Scientist: The target is an EfeO-type cupredoxin-like domain-containing protein from Rugamonas.

Target sequence: MKKRLLLLLIVCAFVACSRSSSDGVTFIVKNVSTEPLRSMVVHVTGNSYAIGDIEAGASKSVVLHPTSDSHVELAFTDHPRLKVDCYLEYGYGGTLATEITVDRVVAVKDSTIRR

Starting minibinder: QAESEEDEDFFLSYVRRRAENIKSEGLRERFIREASRLAEEFETLAQSEIYRRARRIFDRIYEEEEELLAQ

The two are predicted to dock like this:
Amino acid sequence: MKKRLLLLLIVCAFVACSRSSSDGVTFIVKNVSTEPLRSMVVHVTGNSYAIGDIEAGASKSVVLHPTSDSHVELAFTDHPRLKVDCYLEYGYGGTLATEITVDRVVAVKDSTIRR
Amino acid sequence: QAESEEDEDFFLSYVRRRAENIKSEGLRERFIREASRLAEEFETLAQSEIYRRARRIFDRIYEEEEELLAQ
């Protein structure tokens, strides 16, 4: 319980200075495999976000700002990119939470909103 | 052509993933049925419009479920 609250606070702190923009989707990646995910980069249309390593069982998050119609792709070392089953555009807000292994997207909780 | 088939398959995967957010089996099946029909429009509508229509279907069904659960 407390760890989830701490992770959310860390994400909010890193994103606070950009809140004046019209959009932004909080994207959460949980590694549900038994291996670390190394050098994760999250790609959307127009922007890429290096979020580092995600240890087995851990989560990381980043706020996404796609510049137009976009899917989300996850790149990390030694495995093909994963495509997240979602659709975003600029003006979207809310939360997109995912669970992944090294080979697949296991779950997507899409709580995104159109502003 | 091959890109169009890949885009359709990805859209159908998206529909099934969104459906997981609907708790009622009946409403989930209705969403899948209604949204999956949009795959027929990939040759006539822009991809962005197909996803917007799928979102409208989802929002309507999800709202109906929330109202039922609030009772």

All structures and binding effects here are predictions from computer-built interfaces, not measurements.

What does the swap Y14->R do in the binder's first helix?

Colleague: Predicted affinity is far lower. The tyrosine rests against the target's C86, and with arginine the model finds no reliable binding arrangement. I infer that a flexible, charged chain cannot replace the ring's packing.

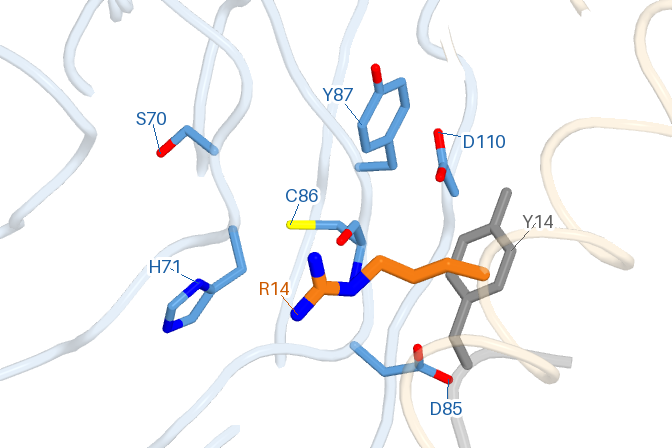
Y14->R near the target's D85, C86 and Y87, with the old side chain gray, the new one orange and target residues blue. Throughout, dashed lines are the polar contacts of just the one model drawn; some don't hold up in repeat predictions, and the text doesn't count them.

Scientist: What about F10->K, Y51->F and R55->H together?

Colleague: That design is much less likely to bind, by the model. In the parent sequence, F10 lies against the target's H71 and K83 through D85. From the third helix, Y51 meets the target's H71 and Y87, while R55 hydrogen-bonds to its Y92 and T112. No dependable complex emerges, and the blame can't be divided.

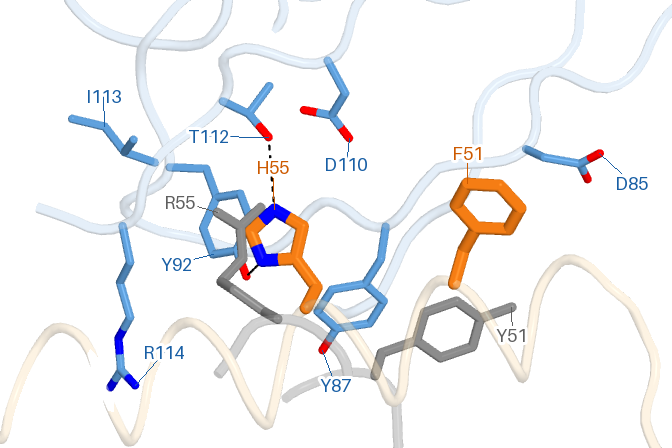
R55->H and Y51->F near the target's Y87, Y92 and T112.

Scientist: And F10->S, R17->N and Q47->E?

Colleague: Predicted affinity is much higher, so this becomes the parent sequence. S10 trades the ring's packing for a hydrogen bond to the target's D85. N17 settles against the target's V108, giving up arginine's salt bridge to D85 and backbone bonds to V105 and V106. Position 47 only grazes the target's H71 either way. Elsewhere, R18 gains a bond to the target's T112 backbone, and R55 replaces R52 in pairing with its E89. Smaller side chains may seat the first helix better, but no swap can be credited individually.

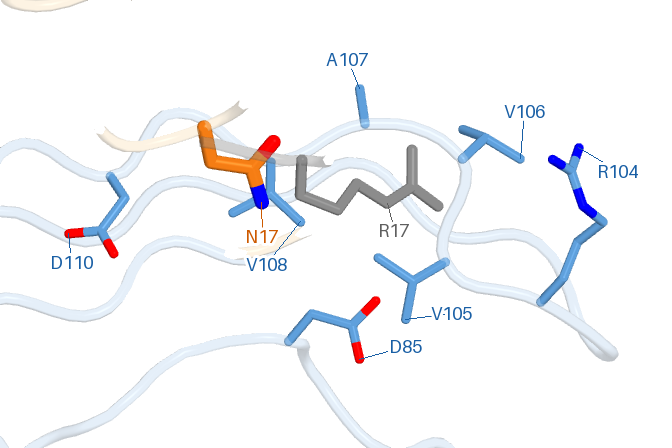
R17->N near the target's D85, V105, V106 and V108.

Scientist: How does that parent fare with Y14->D, R18->H and R55->W?

Colleague: Predicted affinity drops sharply, and the binder's placement becomes uncertain. The swaps remove the ring lying on the target's C86 and Y87, along with the arginines that pair with its D110 and E89. Aspartate may also be unwelcome on this acidic surface.

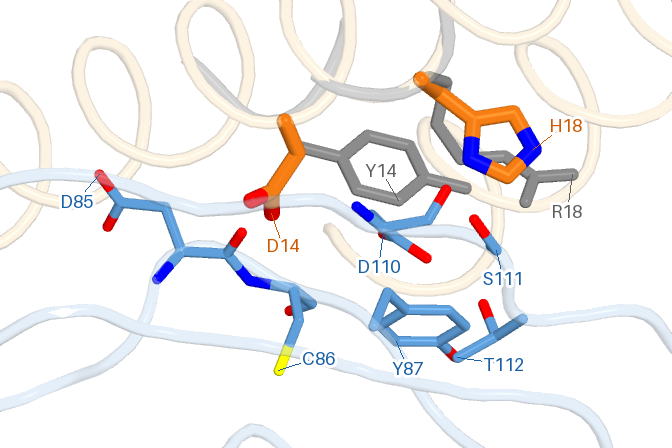
R18->H and Y14->D near the target's C86, Y87 and D110.

Scientist: What if phenylalanine returns, with S10->F alone?

Colleague: Predicted affinity is about the same, and the parent keeps serine. The ring covers the target's K83, V84 and D85 in place of serine's hydrogen bond to D85. Either seems to serve, which suggests the earlier gain owes more to N17, E47 or both.

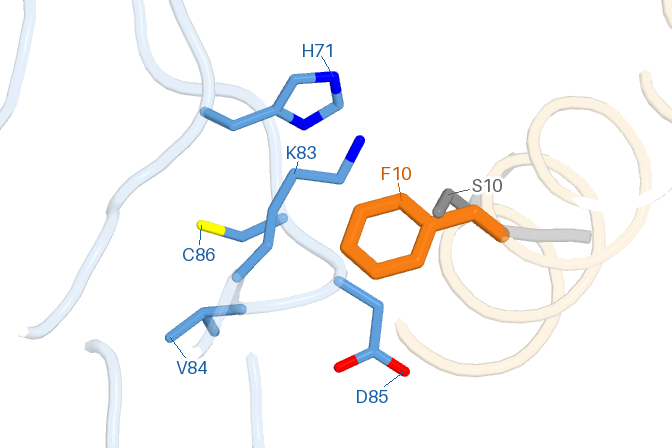
S10->F near the target's K83, V84 and D85.

Scientist: What happens with S10->D and R55->E?

Colleague: By the model, binding is far less likely, with no trustworthy complex. The binder's S10 bonds to the target's D85, and its R55 pairs with the target's E89. Both swaps would put an acid beside an acid, so repulsion is plausible, though their effects aren't separated.

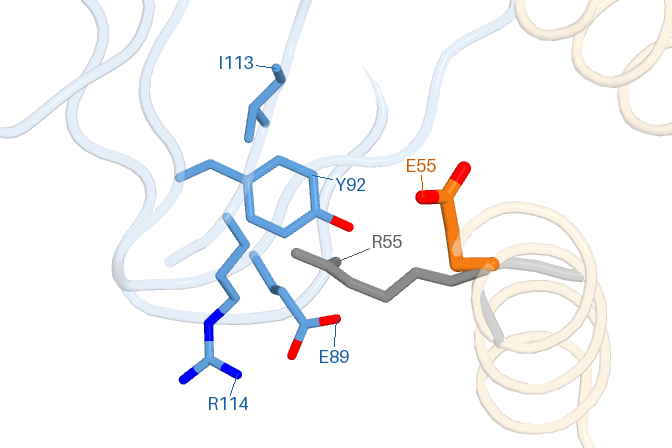
R55->E near the target's E89, Y92 and R114.

Scientist: And N17->R with N21->E, both in the first helix?

Colleague: Predicted affinity is much lower. R17 still touches the target's V108 and bonds to its D85 backbone. E21 exchanges asparagine's bond to the target's D110 backbone for a salt bridge with K109 and contact with S111. But the binder shifts, so S13 loses the target's D85 and Y14 loses its Y87. The new contacts apparently don't make up for the old fit.

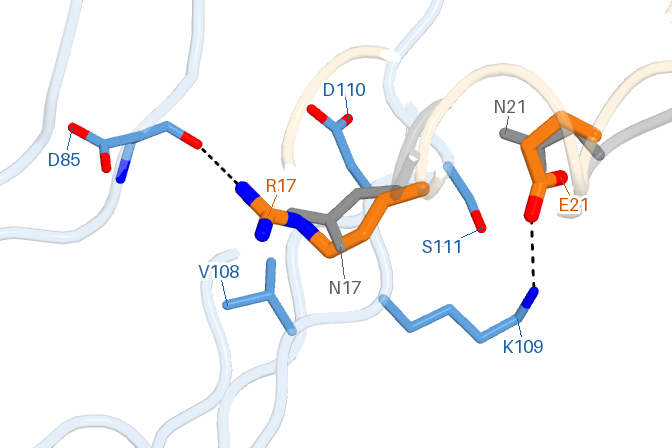
N17->R and N21->E near the target's D85, V108, K109 and D110.

Scientist: What about Y14->R paired with Y51->F?

Colleague: This design is far less likely to bind, by the model, and has no convincing placement. Both tyrosines normally lean on the target's Y87. Y14->R is damaging by itself in the starting design, so this says little about Y51's hydroxyl.

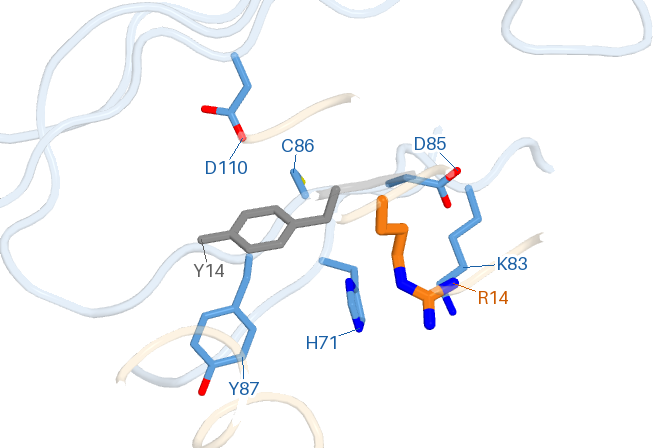
Y14->R near the target's H71, C86 and Y87.

Scientist: And S13->R, Y14->K and Y51->I?

Colleague: Predicted affinity falls steeply, and the model cannot place the binder reliably. The design gives up S13's hydrogen bond to the target's D85 and both rings around its Y87. Losing Y14 might be enough, but the others could contribute.

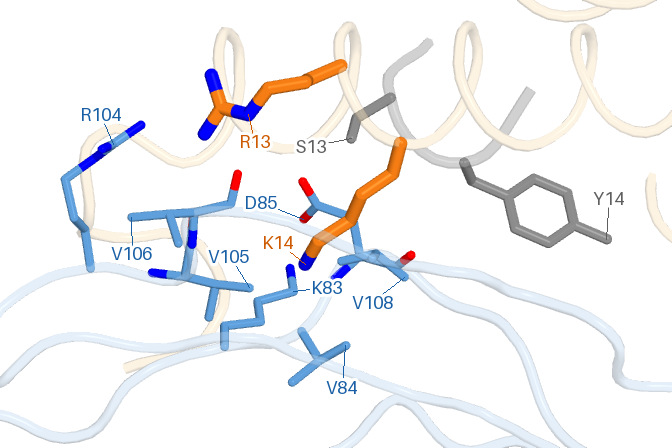
Y14->K and S13->R near the target's V84, D85 and V108.

Scientist: What does N21->V do by itself?

Colleague: It lowers predicted affinity. Valine touches the target's S111, but its side chain cannot make asparagine's hydrogen bond to the D110 backbone. That bond probably helps hold this part of the first helix down.

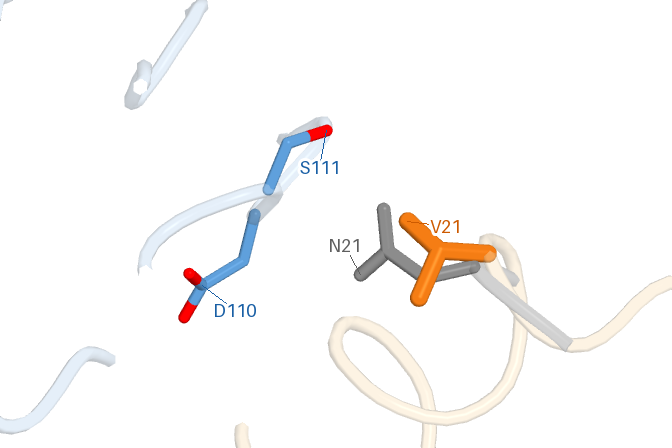
N21->V near the target's D110 and S111.

Scientist: And D9->R, early in the same helix?

Colleague: The design is more likely to bind, by the model, and becomes the parent sequence. The aspartate has no lasting contact, whereas arginine forms a salt bridge with the target's D85. Removing a negative charge near that acid may help too.

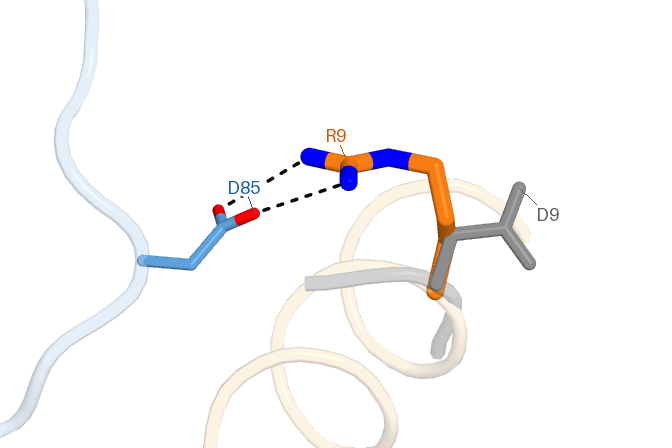
D9->R near the target's D85.

Scientist: How about E47->D and R55->E in the third helix?

Colleague: Predicted affinity is far lower, with no reliable complex. E47 only brushes the target's H71 and Y87. R55 now lies against the target's R114, so glutamate might seem a better charge match. I suspect the target's nearby E89 or the loss of arginine's reach outweighs that, though E47->D could contribute.

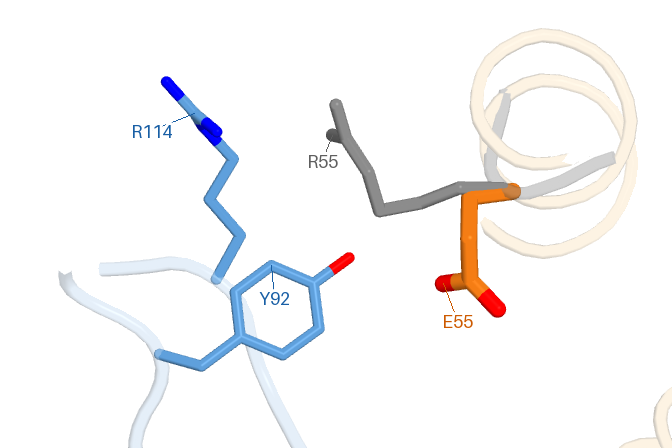
R55->E near the target's Y92 and R114.

Scientist: What do R18->L and S48->K do?

Colleague: They raise predicted affinity, and both enter the parent sequence. L18 still rests against the target's D110, although arginine's salt bridge and its backbone bonds to D110 and T112 are gone. K48 packs against the target's D69 and Y87, which serine hardly reaches. Meanwhile, R52 gains contact with the target's Y87, and R55 hydrogen-bonds to its T112. A better-seated third helix may explain the gain, but the two swaps aren't separated.

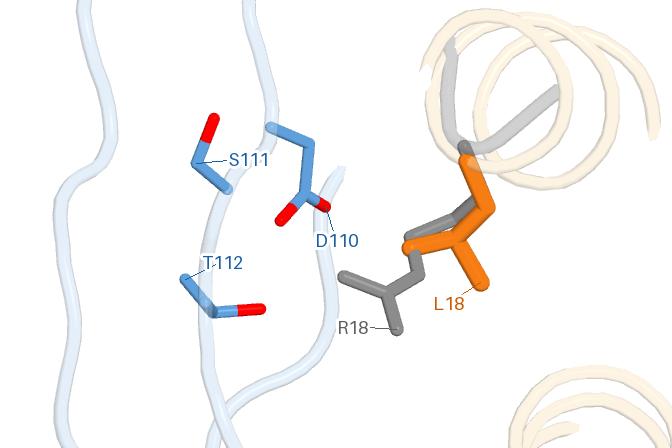
R18->L near the target's D110, S111 and T112.

Scientist: And D7->E, R9->S and S10->M?

Colleague: Predicted affinity is essentially unchanged, so the parent stays. Positions 7 and 9 make no lasting contact before or after, meaning R9's salt bridge has already faded in this parent. M10 lies against the target's K83 and D85 instead of hydrogen-bonding to D85. That again suggests position 10 accepts varied uncharged side chains.

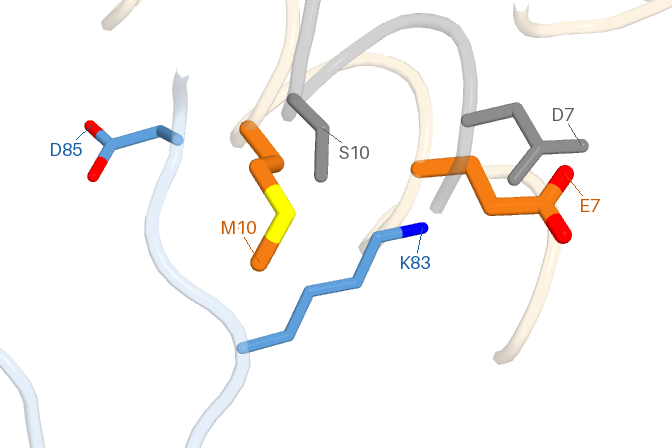
S10->M and D7->E near the target's K83 and D85.

Scientist: What about Y14->F with E20->Q?

Colleague: Binding is much less likely, by the model. The binder shifts, and F14 keeps no steady contact where tyrosine sits on the target's C86 and Y87. Position 20 has no stable partner either way. The missing hydroxyl is a suspect, although the parent's contacts don't show why it would matter.

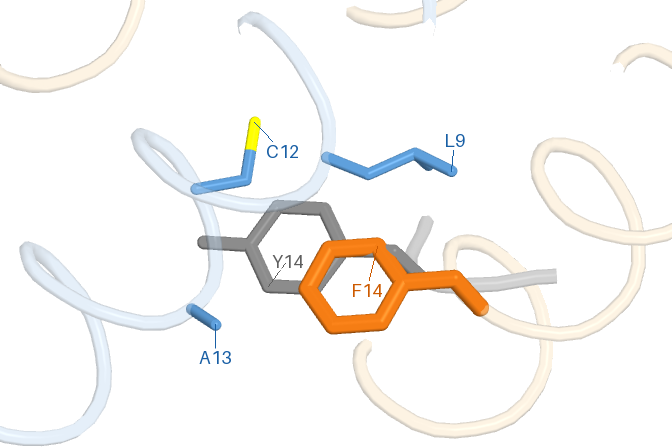
Y14->F, with the target's L9, C12 and A13 drawn.

Scientist: And N21->H with D59->N?

Colleague: Predicted affinity is much lower. H21 preserves the bond to the target's D110 backbone and also touches S111. In the third helix, neutral N59 loses aspartate's salt bridge to the target's R114, and R55 loses contact with R114 too. I lean toward the lost charge pair as the cause, though histidine's bulk may also matter.

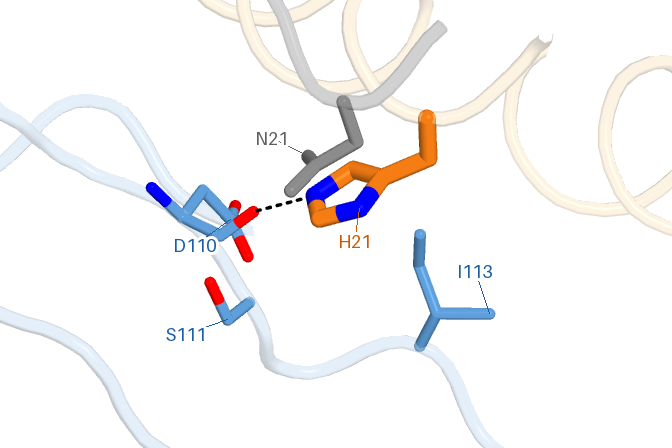
N21->H near the target's D110, S111 and I113.

Scientist: What comes of Y14->F, R52->F and D59->V?

Colleague: A large fall in predicted affinity, with no credible placement. Besides losing Y14's hydroxyl, the binder loses the charges that pair R52 with the target's E89 and D59 with its R114. Hydrophobic side chains can't make those salt bridges, but any of the swaps could be responsible.

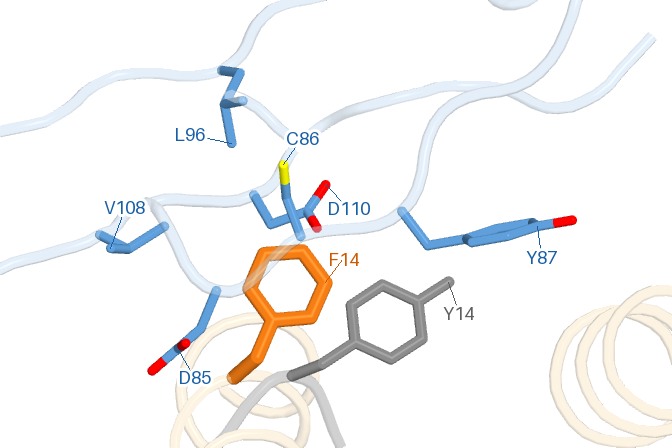
Y14->F near the target's C86, Y87 and D110.

Scientist: And E20->Q alone?

Colleague: The design is about as likely to bind, by the model, and the parent keeps glutamate. Q20 gains a hydrogen bond to the target's V108 backbone, and N17 gains one to its D85 backbone, without evident benefit. This points to Y14->F as the harmful swap in their earlier pairing.

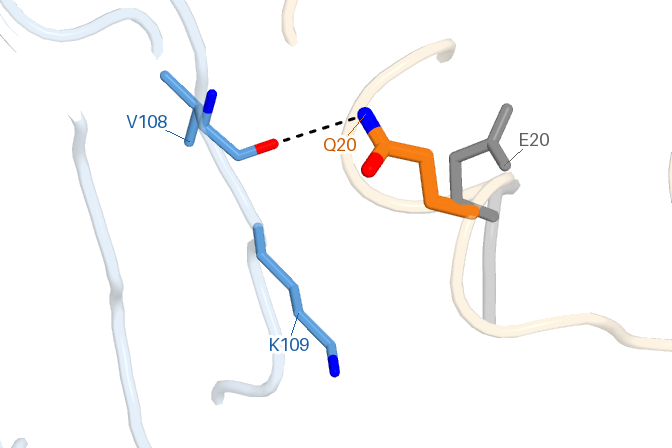
E20->Q near the target's V108 and K109.

Scientist: What about N17->S, Y51->M and R52->H?

Colleague: Predicted affinity is lower. S17 only skims the target's V108, where asparagine packs. M51 keeps tyrosine's contacts with the target's H71 and Y87, while H52 keeps Y87 but loses the salt bridge to E89. A new salt bridge between E47 and the target's K83 apparently doesn't compensate, and no single swap can be blamed.

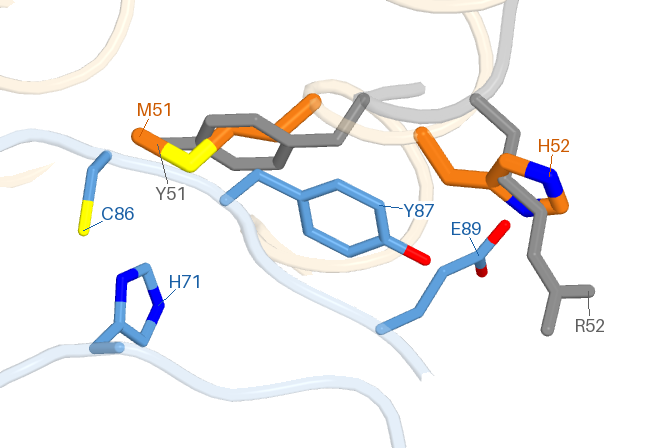
R52->H and Y51->M near the target's H71, Y87 and E89.

Scientist: Which design is best overall?

Colleague: The one carrying D9->R, F10->S, R17->N, R18->L, Q47->E and S48->K. Its modelled interface is confident, and its predicted affinity is far above the starting design's.

Final sequence: QAESEEDERSFLSYVRNLAENIKSEGLRERFIREASRLAEEFETLAEKEIYRRARRIFDRIYEEEEELLAQ

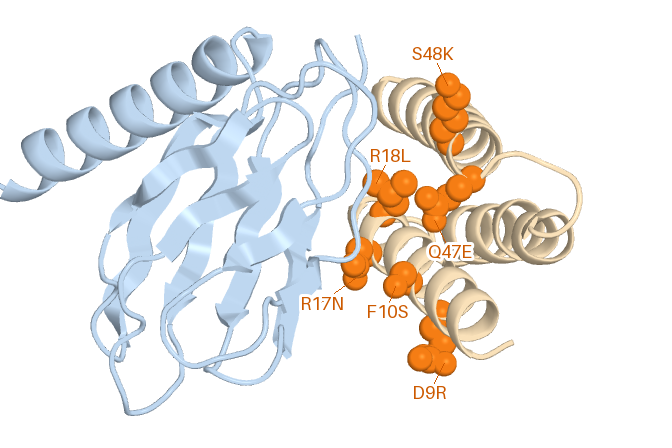
The whole final complex, with the target pale blue, the binder pale orange and side chains that differ from the start as orange spheres.

Scientist: So what does this target want from a binder?

Colleague: The predictions favor tyrosine at binder position 14, against the target's C86 and Y87, most clearly of all. Along that helix they favor S13 bonding to the target's D85, N17 against V108, L18 against D110, and N21 bonding to the D110 backbone. Position 10 tolerates serine, phenylalanine or methionine, and position 20 glutamate or glutamine. Arginine at 9 helps when introduced, but later seems dispensable.

On the third helix, they favor long or aromatic side chains around the target's Y87, namely K48, Y51 and R52. Charge appears to matter too, with R52 pairing with the target's E89 and D59 with its R114, while R55 bonds to its T112. Those preferences come from combined swaps, so they are less certain.

The predictions argue against replacing Y14, even with phenylalanine, and against valine at 21. More tentatively, they disfavor acids at 10 or 55 and neutralizing 52 or 59. An added salt bridge or hydrogen bond is no assurance of higher predicted affinity, especially if it comes with a shift that pulls Y14 away from the target's Y87.